# A minibinder for 4a-hydroxytetrahydrobiopterin dehydratase

The target was 4a-hydroxytetrahydrobiopterin dehydratase from Actinomycetes.

Target sequence: MADELTPLTDPEIDERLKDLPGWSRAGDEITRTFSIRYHGGVALIVHVADIERLIGHHADIDLRRGSVRFGITTHDVGHKLTEADFDLARRIDGVAAAHGAV

Starting binder: SSALLAALAEYEDDPSDPRVPIRHDGHGGGSSAELQRLIAELEAKLGEEEYERIFRRAIQALARENGAVTIDELFEIAREVLAVV

Predicted structure:
Amino acid sequence: MADELTPLTDPEIDERLKDLPGWSRAGDEITRTFSIRYHGGVALIVHVADIERLIGHHADIDLRRGSVRFGITTHDVGHKLTEADFDLARRIDGVAAAHGAV
Amino acid sequence: SSALLAALAEYEDDPSDPRVPIRHDGHGGGSSAELQRLIAELEAKLGEEEYERIFRRAIQALARENGAVTIDELFEIAREVLAVV
């Protein structure tokens, strides 16, 4: 609980990113853009939103024709990366795979 | 509703492909399973191409008006279109 919202160090962030190909770090945010058609992107977004509601952690989400971008940071700790951010990223990857997003 | 139908008739594709932020602050009108069911019914009635076009145009129009689209609005688009097809 508290450990999931404790800011991670740079080495800890680097270690977690090794297991998340497709995600990249931009400062204190991790981000991934998935290729998917517009209506598939809508379905993906709503599925992710259900998971986010259940776990209480949310990504910034941007929809474009042909893609969906997720950006994750923990606002409550001053926009720092935490274990909760990486947990959500792993869950998003699983949902995206189920929707055929690459 | 007649407002959604009028908007769909006047909507144009935006060739710039603008970014549409999706906001979480709306309480969802349902679950992802419910939206997937509504989408499947729409695809059966309209075909994939027409359904995608309607969703895209409505979403882009709402984003232009409001700066973002909520999860509730995604459900409202699906329900309103289904009510008239």

All structures and binding effects here are model predictions, and experiments might show something different.

## The loop at position 24 and the helical contacts

We began with the binder edits H24N and I39N. Loop residue H24 hydrogen-bonded to target E52 and lay against H58 and I61, while I39, in helix 2, grazed target A43. The predicted effect was to strengthen binding, and this became the current lead. N24 hydrogen-bonded to target E52, R53 and the A49 backbone, and N39 to the target H39 backbone. Either amide may have helped by finding polar partners.

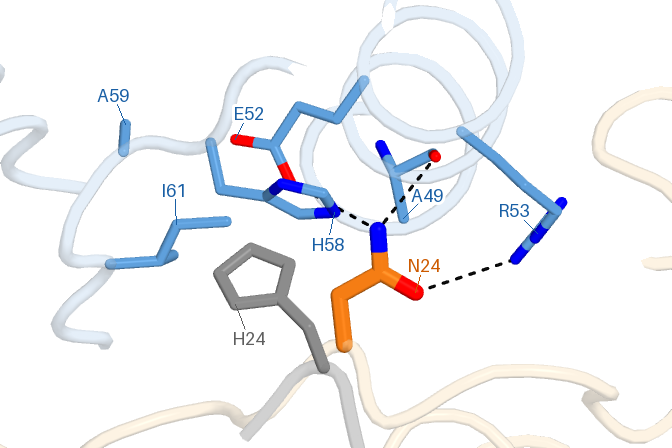
H24N near target A49, E52, R53 and H58, with the old side chain gray, the new one orange and target residues blue. Here and below, any dashes link polar atoms that lie close in one sampled model; the discussion ignores those that don't recur across predictions.

Step 2 combined P21R, N24M and Y51M. P21 skimmed target I61 and D62, N24 held its hydrogen bonds, and Y51 rested on target H39. In the model, this variant performed on par with the current lead and was set aside. R21 formed a salt bridge with target D62, M51 kept the H39 contact, and M24 only packed on target A49 and R53. Gains and losses may have cancelled.

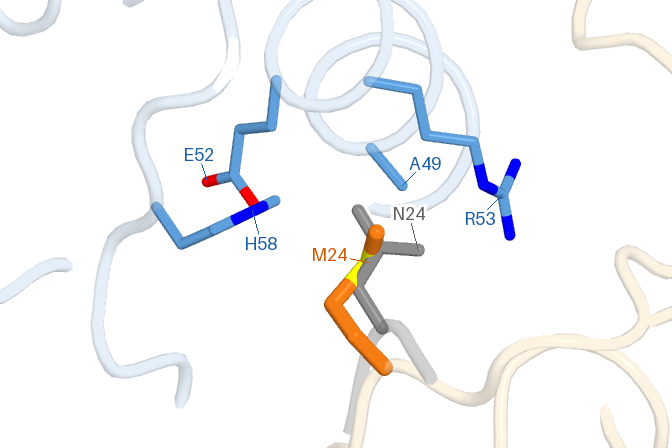
N24M beside target A49, E52, R53 and H58.

Next came Y51F, F55L and L74F, at helical positions touching target H39, Y38 and V42, respectively. The result was predicted to bind about as tightly as the current lead, which stayed. F51 still met H39, L55 shifted to H39 and V42, and F74 reached V42, I45 and V46. This patch apparently accepted other hydrophobic shapes.

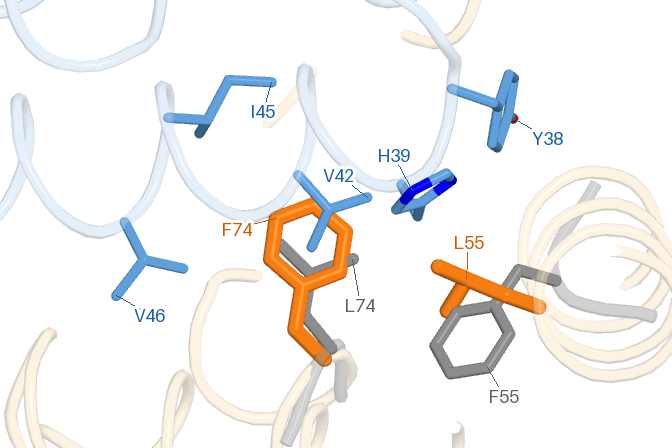
L74F and F55L with target Y38, H39, V42, I45 and V46.

## The paired strands and their surroundings

Step 4 brought I22R, G26T and Y51L. I22 paired its backbone with target I61 and packed against I45, I61 and L63; G26 brushed target R53, and Y51 lay on H39. Carrying these edits, the binder was expected to attach far less firmly, and they were dropped. The model could not place it reliably. A charge among I22's hydrophobic neighbours was a plausible cause, though untested alone.

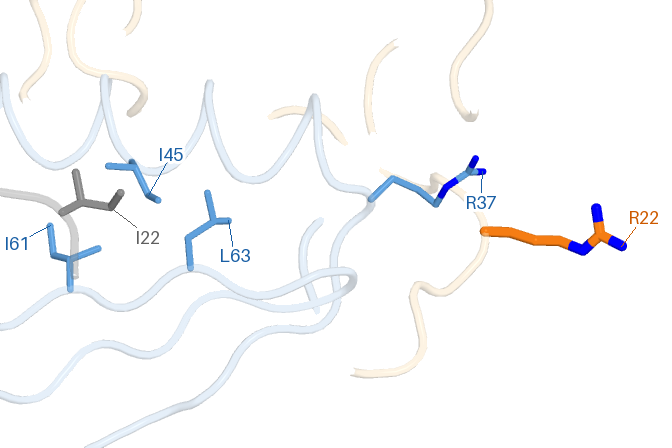
I22R, laid onto the earlier design's pose, near target I45, I61 and L63.

Step 5 paired V20I with H27Y. V20 made backbone hydrogen bonds with target L63, and loop residue H27 had no lasting contact. The edits weakened predicted binding and were not kept. I20 preserved the pairing and added packing on L63, while Y27 just reached target R53. These contacts did not explain the loss.

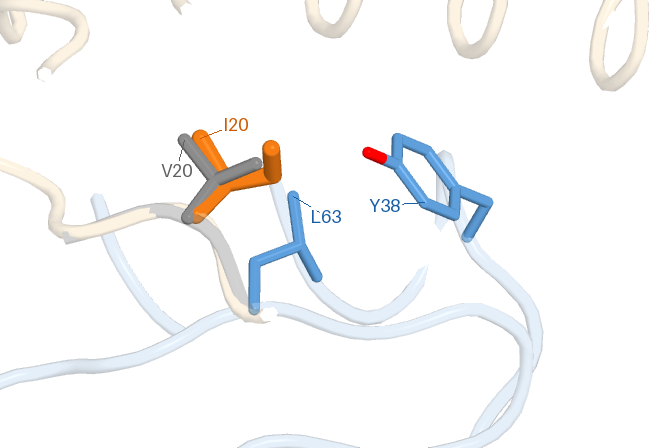
V20I beside target Y38 and L63.

Step 6 tried H27Y with L35F and E73D. L35, in helix 2, sat on target V42 and V46; neither H27 nor E73 engaged the target steadily. This variant performed better in the predictions and became the current lead. F35 covered target A43 as well, Y27 grazed R53, and D73 stayed clear. Fuller coverage of the hydrophobic helix face was the likeliest explanation, although L35F was not isolated.

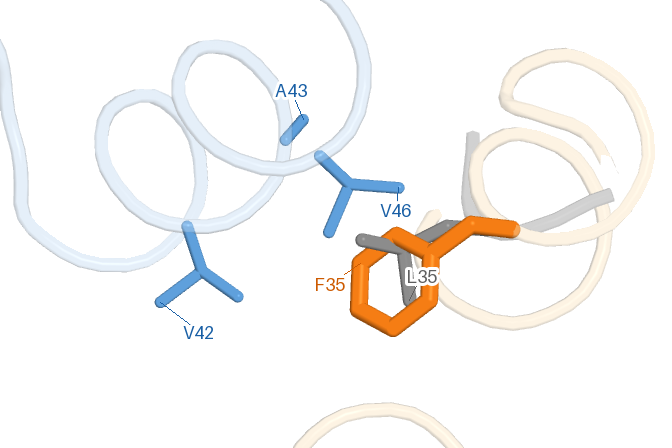
L35F against target V42, A43 and V46.

Step 7 restored starting residues through N24H, F35L and N39I. N24 had been bonding to target A49 and E52, F35 covering V42, A43 and V46, and N39 bonding to the H39 backbone. The result was a far looser predicted binder and was discarded. H24 packed only on target H58, L35 only on V46, and I39 made glancing contacts. Losing hydrogen bonds and packing together probably accounted for it.

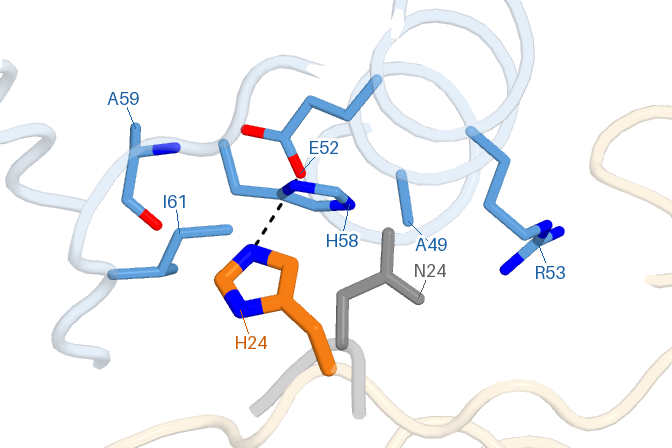
N24H near target A49, E52, R53 and H58.

Step 8 combined V20I, N24H and Y27H. V20 paired with target L63, N24 bonded to A49 and E52, and Y27 brushed R53. The binder was expected to attach about as firmly, so the current lead stood. I20 kept the pairing, H27 lost contact, and H24 packed on target A49, E52 and H58 without those hydrogen bonds. Histidine was therefore tolerable at 24, suggesting that positions 35 and 39 mattered in step 7.

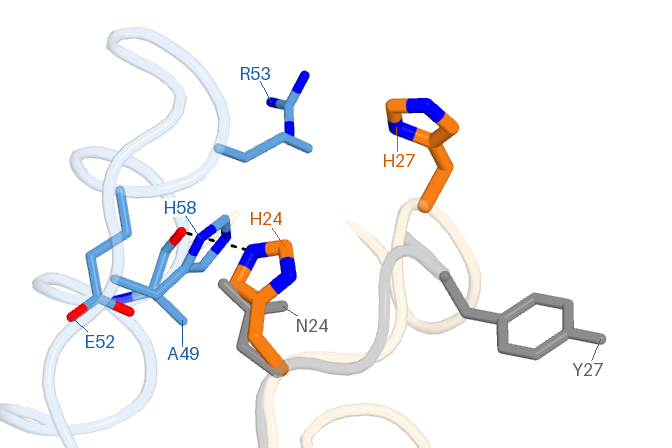
N24H and Y27H with target A49, E52, R53 and H58.

## Around target D50 and V42

Step 9 made G26E and S31H, at loop positions only lightly touching target R53 and D50, respectively. Predicted binding was left much as it was, and neither edit was kept. E26 still only grazed R53, while the backbones of binder H31 and G30 bonded to D50. Binder D17 lost its packing on target R65, which may have offset that gain.

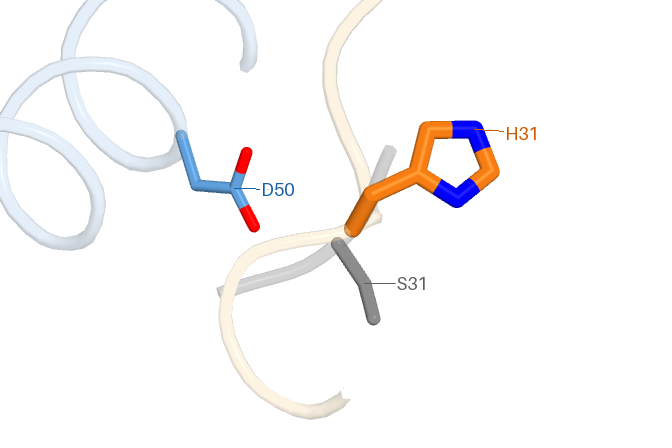
S31H beside target D50.

Step 10 introduced S32I, E52R and L74Y. S32 nestled against target V46, H47 and D50, with a backbone hydrogen bond to D50. Binder E52 formed a salt bridge with target R65, and L74 touched V42. The variant performed far worse in the model and was rejected. No dependable bound arrangement emerged. Crowding at 32, repulsion from R65 or a hydroxyl near V42 could each have contributed.

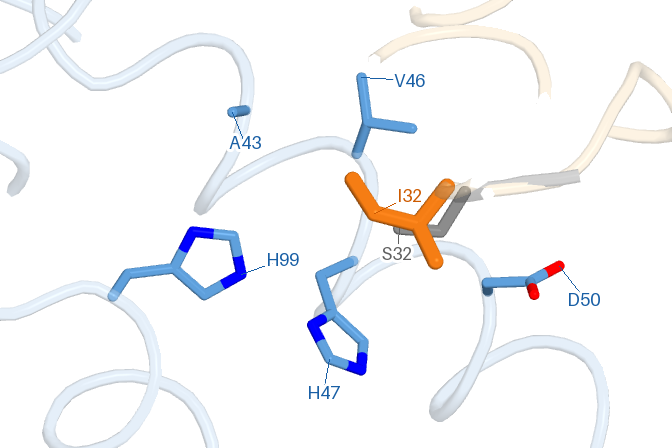
S32I among target A43, V46, H47, D50 and H99.

Then came P18Q, R23K and L74K. P18 skimmed target L63 and R64, R23 had no steady partner, and L74 rested on V42. The result was predicted to be a far looser binder than the current lead, which remained. Q18 and K23 changed little locally, K74 still lay on V42, and binder N39 lost its bond to target H39. A charge on this hydrophobic patch, or a loop freed of its proline, may have been costly.

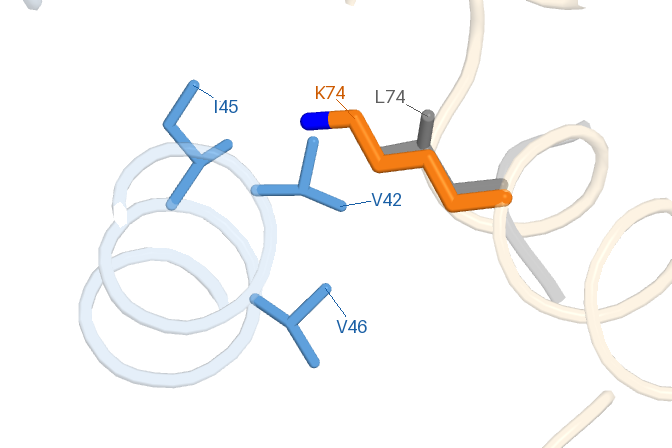
L74K near target V42, I45 and V46.

## The binder's loops and strand

Step 12 combined E12L, V20I and G28E. Loop residues E12 and G28 had no stable target contact, and V20 paired with target L63. With these edits, the binder was expected to attach more firmly, and it became the current lead. The edited residues gained no contacts themselves. However, binder D13 formed a salt bridge with target R64, and Y27 packed on A49 and bonded to the D50 backbone. The benefit may have come indirectly, through loop positioning.

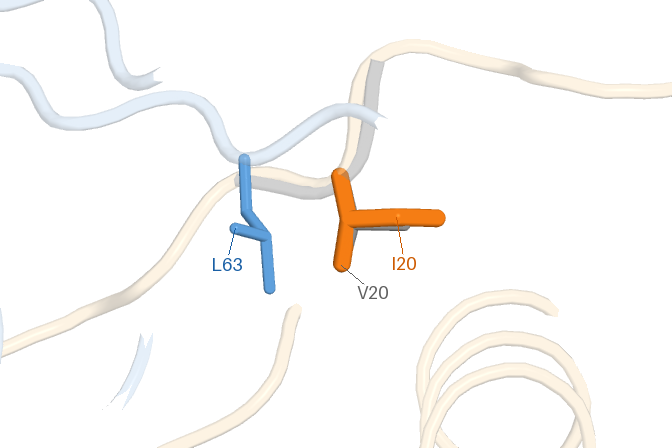
V20I beside target L63.

Step 13 tried Y27K, I71M and L74S. Y27 by now packed on target A49 and R53 and hydrogen-bonded to D50 and R53; I71 touched A49, and L74 touched V42. The edits weakened computed binding and were dropped. K27 lost contact, S74 scarcely reached V42, and binder N24 let go of target A49 and H58. M71 spread onto target I45 and V46, apparently too little to compensate.

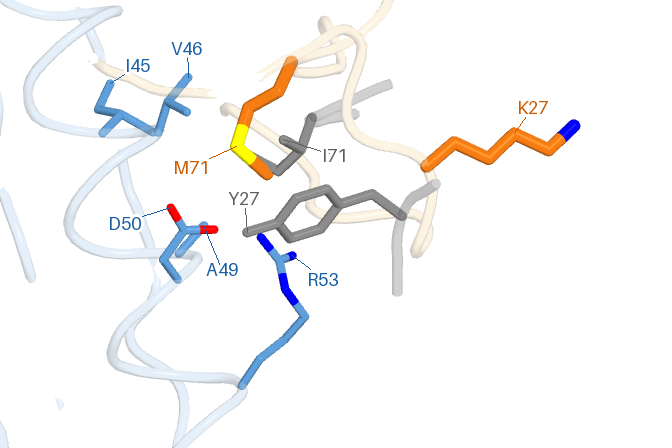
Y27K and I71M with target I45, V46, A49, D50 and R53.

Step 14 made P18V, E43D and F55W. P18 grazed target L63 and R64, E43 lay on H39, and F55 on Y38. This variant was predicted to perform far worse and was not kept. V18 still grazed the same residues, the shorter D43 lost contact, and W55 moved to target H39 and V42. Binder D13 and D17 lost contacts with target R64 and R65, respectively, perhaps because the proline had shaped their loop.

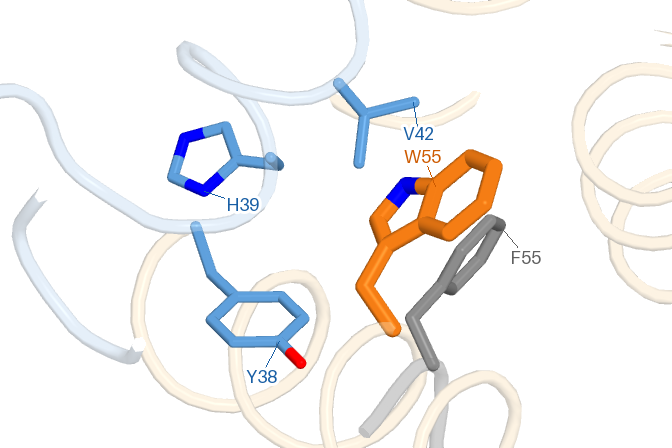
F55W near target Y38, H39 and V42.

Step 15 brought D13N, I22T and Y27I. D13 held the salt bridge to target R64, I22 packed on I45, I61 and L63, and Y27 bonded to D50 and R53. The result was a looser predicted binder, so the current lead stayed. N13 and I27 lost steady contact, and T22 kept its backbone pairing but no longer reached L63. Any of these losses could have mattered.

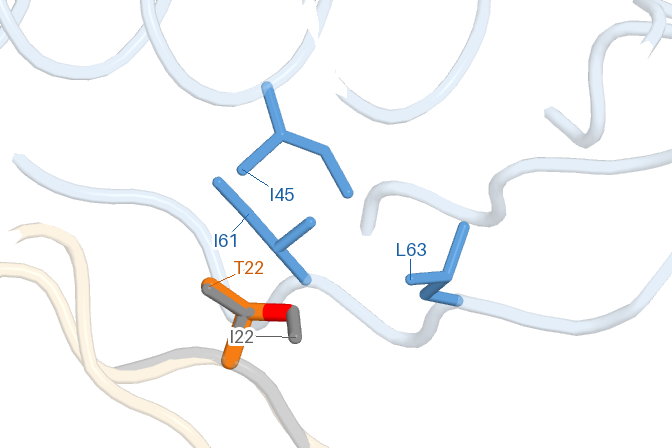
I22T against target I45, I61 and L63.

Step 16 combined I22M, N24R and E48Y. I22 sat among the same hydrophobic neighbours, N24 bonded to target A49 and E52, and E48 formed a salt bridge with target R37. The binder was expected to attach less firmly, and the edits were discarded. M22 preserved its contacts, and R24 gained a salt bridge with target E52. But Y48 could not pair charges with R37, and binder Y27 lost hold of R53, possibly outweighing the gain.

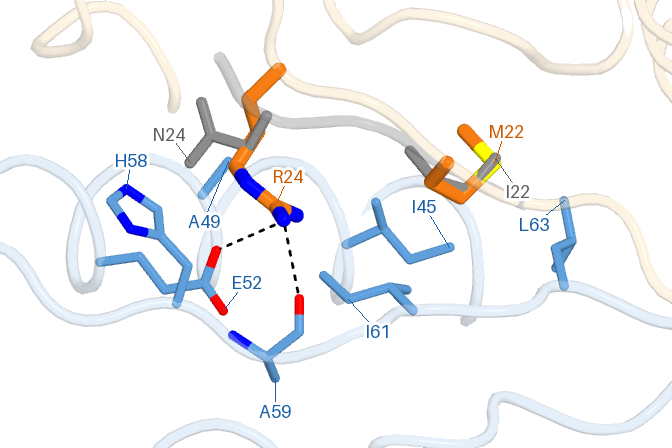
N24R and I22M with target I45, A49, E52, H58, I61 and L63.

Step 17 made P21N, I22W and S32K. P21 skimmed target I61 and D62, I22 paired with I61, and S32 hydrogen-bonded to D50. The edits greatly weakened predicted binding and were rejected. N21 lost contact, W22 lost the backbone pairing and the L63 contact, and K32 touched only target H47. Both bulkier side chains were probably too large for their sites.

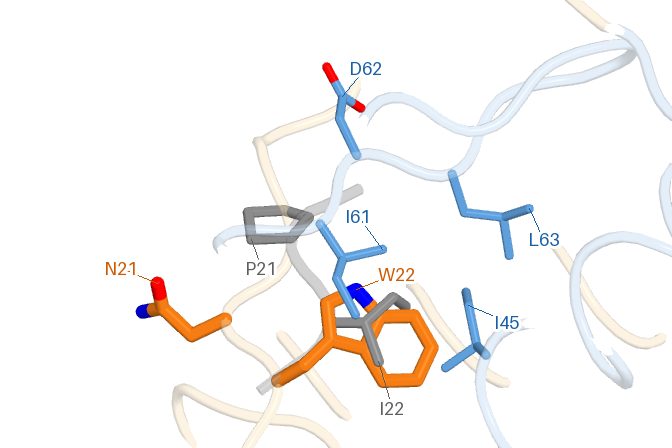
I22W and P21N near target I45, I61, D62 and L63.

## The interface as a whole

The best design came from step 12 and carried E12L, V20I, H24N, H27Y, G28E, L35F, I39N and E73D. Its predicted binding was far better than the starting binder's, with a confidently modelled interface.

Final binder: SSALLAALAEYLDDPSDPRIPIRNDGYEGGSSAEFQRLNAELEAKLGEEEYERIFRRAIQALARENGAVTIDDLFEIAREVLAVV

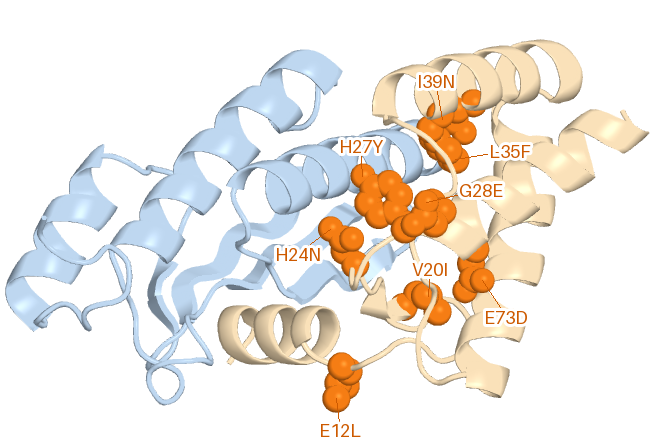
The final complex, with the target pale blue, the binder pale orange and side chains that differ from the start as orange spheres.

Because edits always came in groups, these preferences are inferences. The predictions favor a binder strand pairing with target I61 and L63, with isoleucine at 22 against I45, I61 and L63. They favor hydrophobic cover for target V42, A43 and V46, supplied by binder F35, L74 and F75, with binder Y51 and F55 around target Y38 and H39.

At the rim, they favor polar partners: a small serine at 32 for target D50, tyrosine at 27 for D50 and R53, and asparagine at 39 for the H39 backbone. Asparagine suited position 24, though alternatives were tolerated. Acidic side chains at binder 13, 48 and 52 matched target R64, R37 and R65, respectively.

The predictions argue against charge or great bulk at binder position 22, larger residues at 32, polar residues at 74, and replacing P18.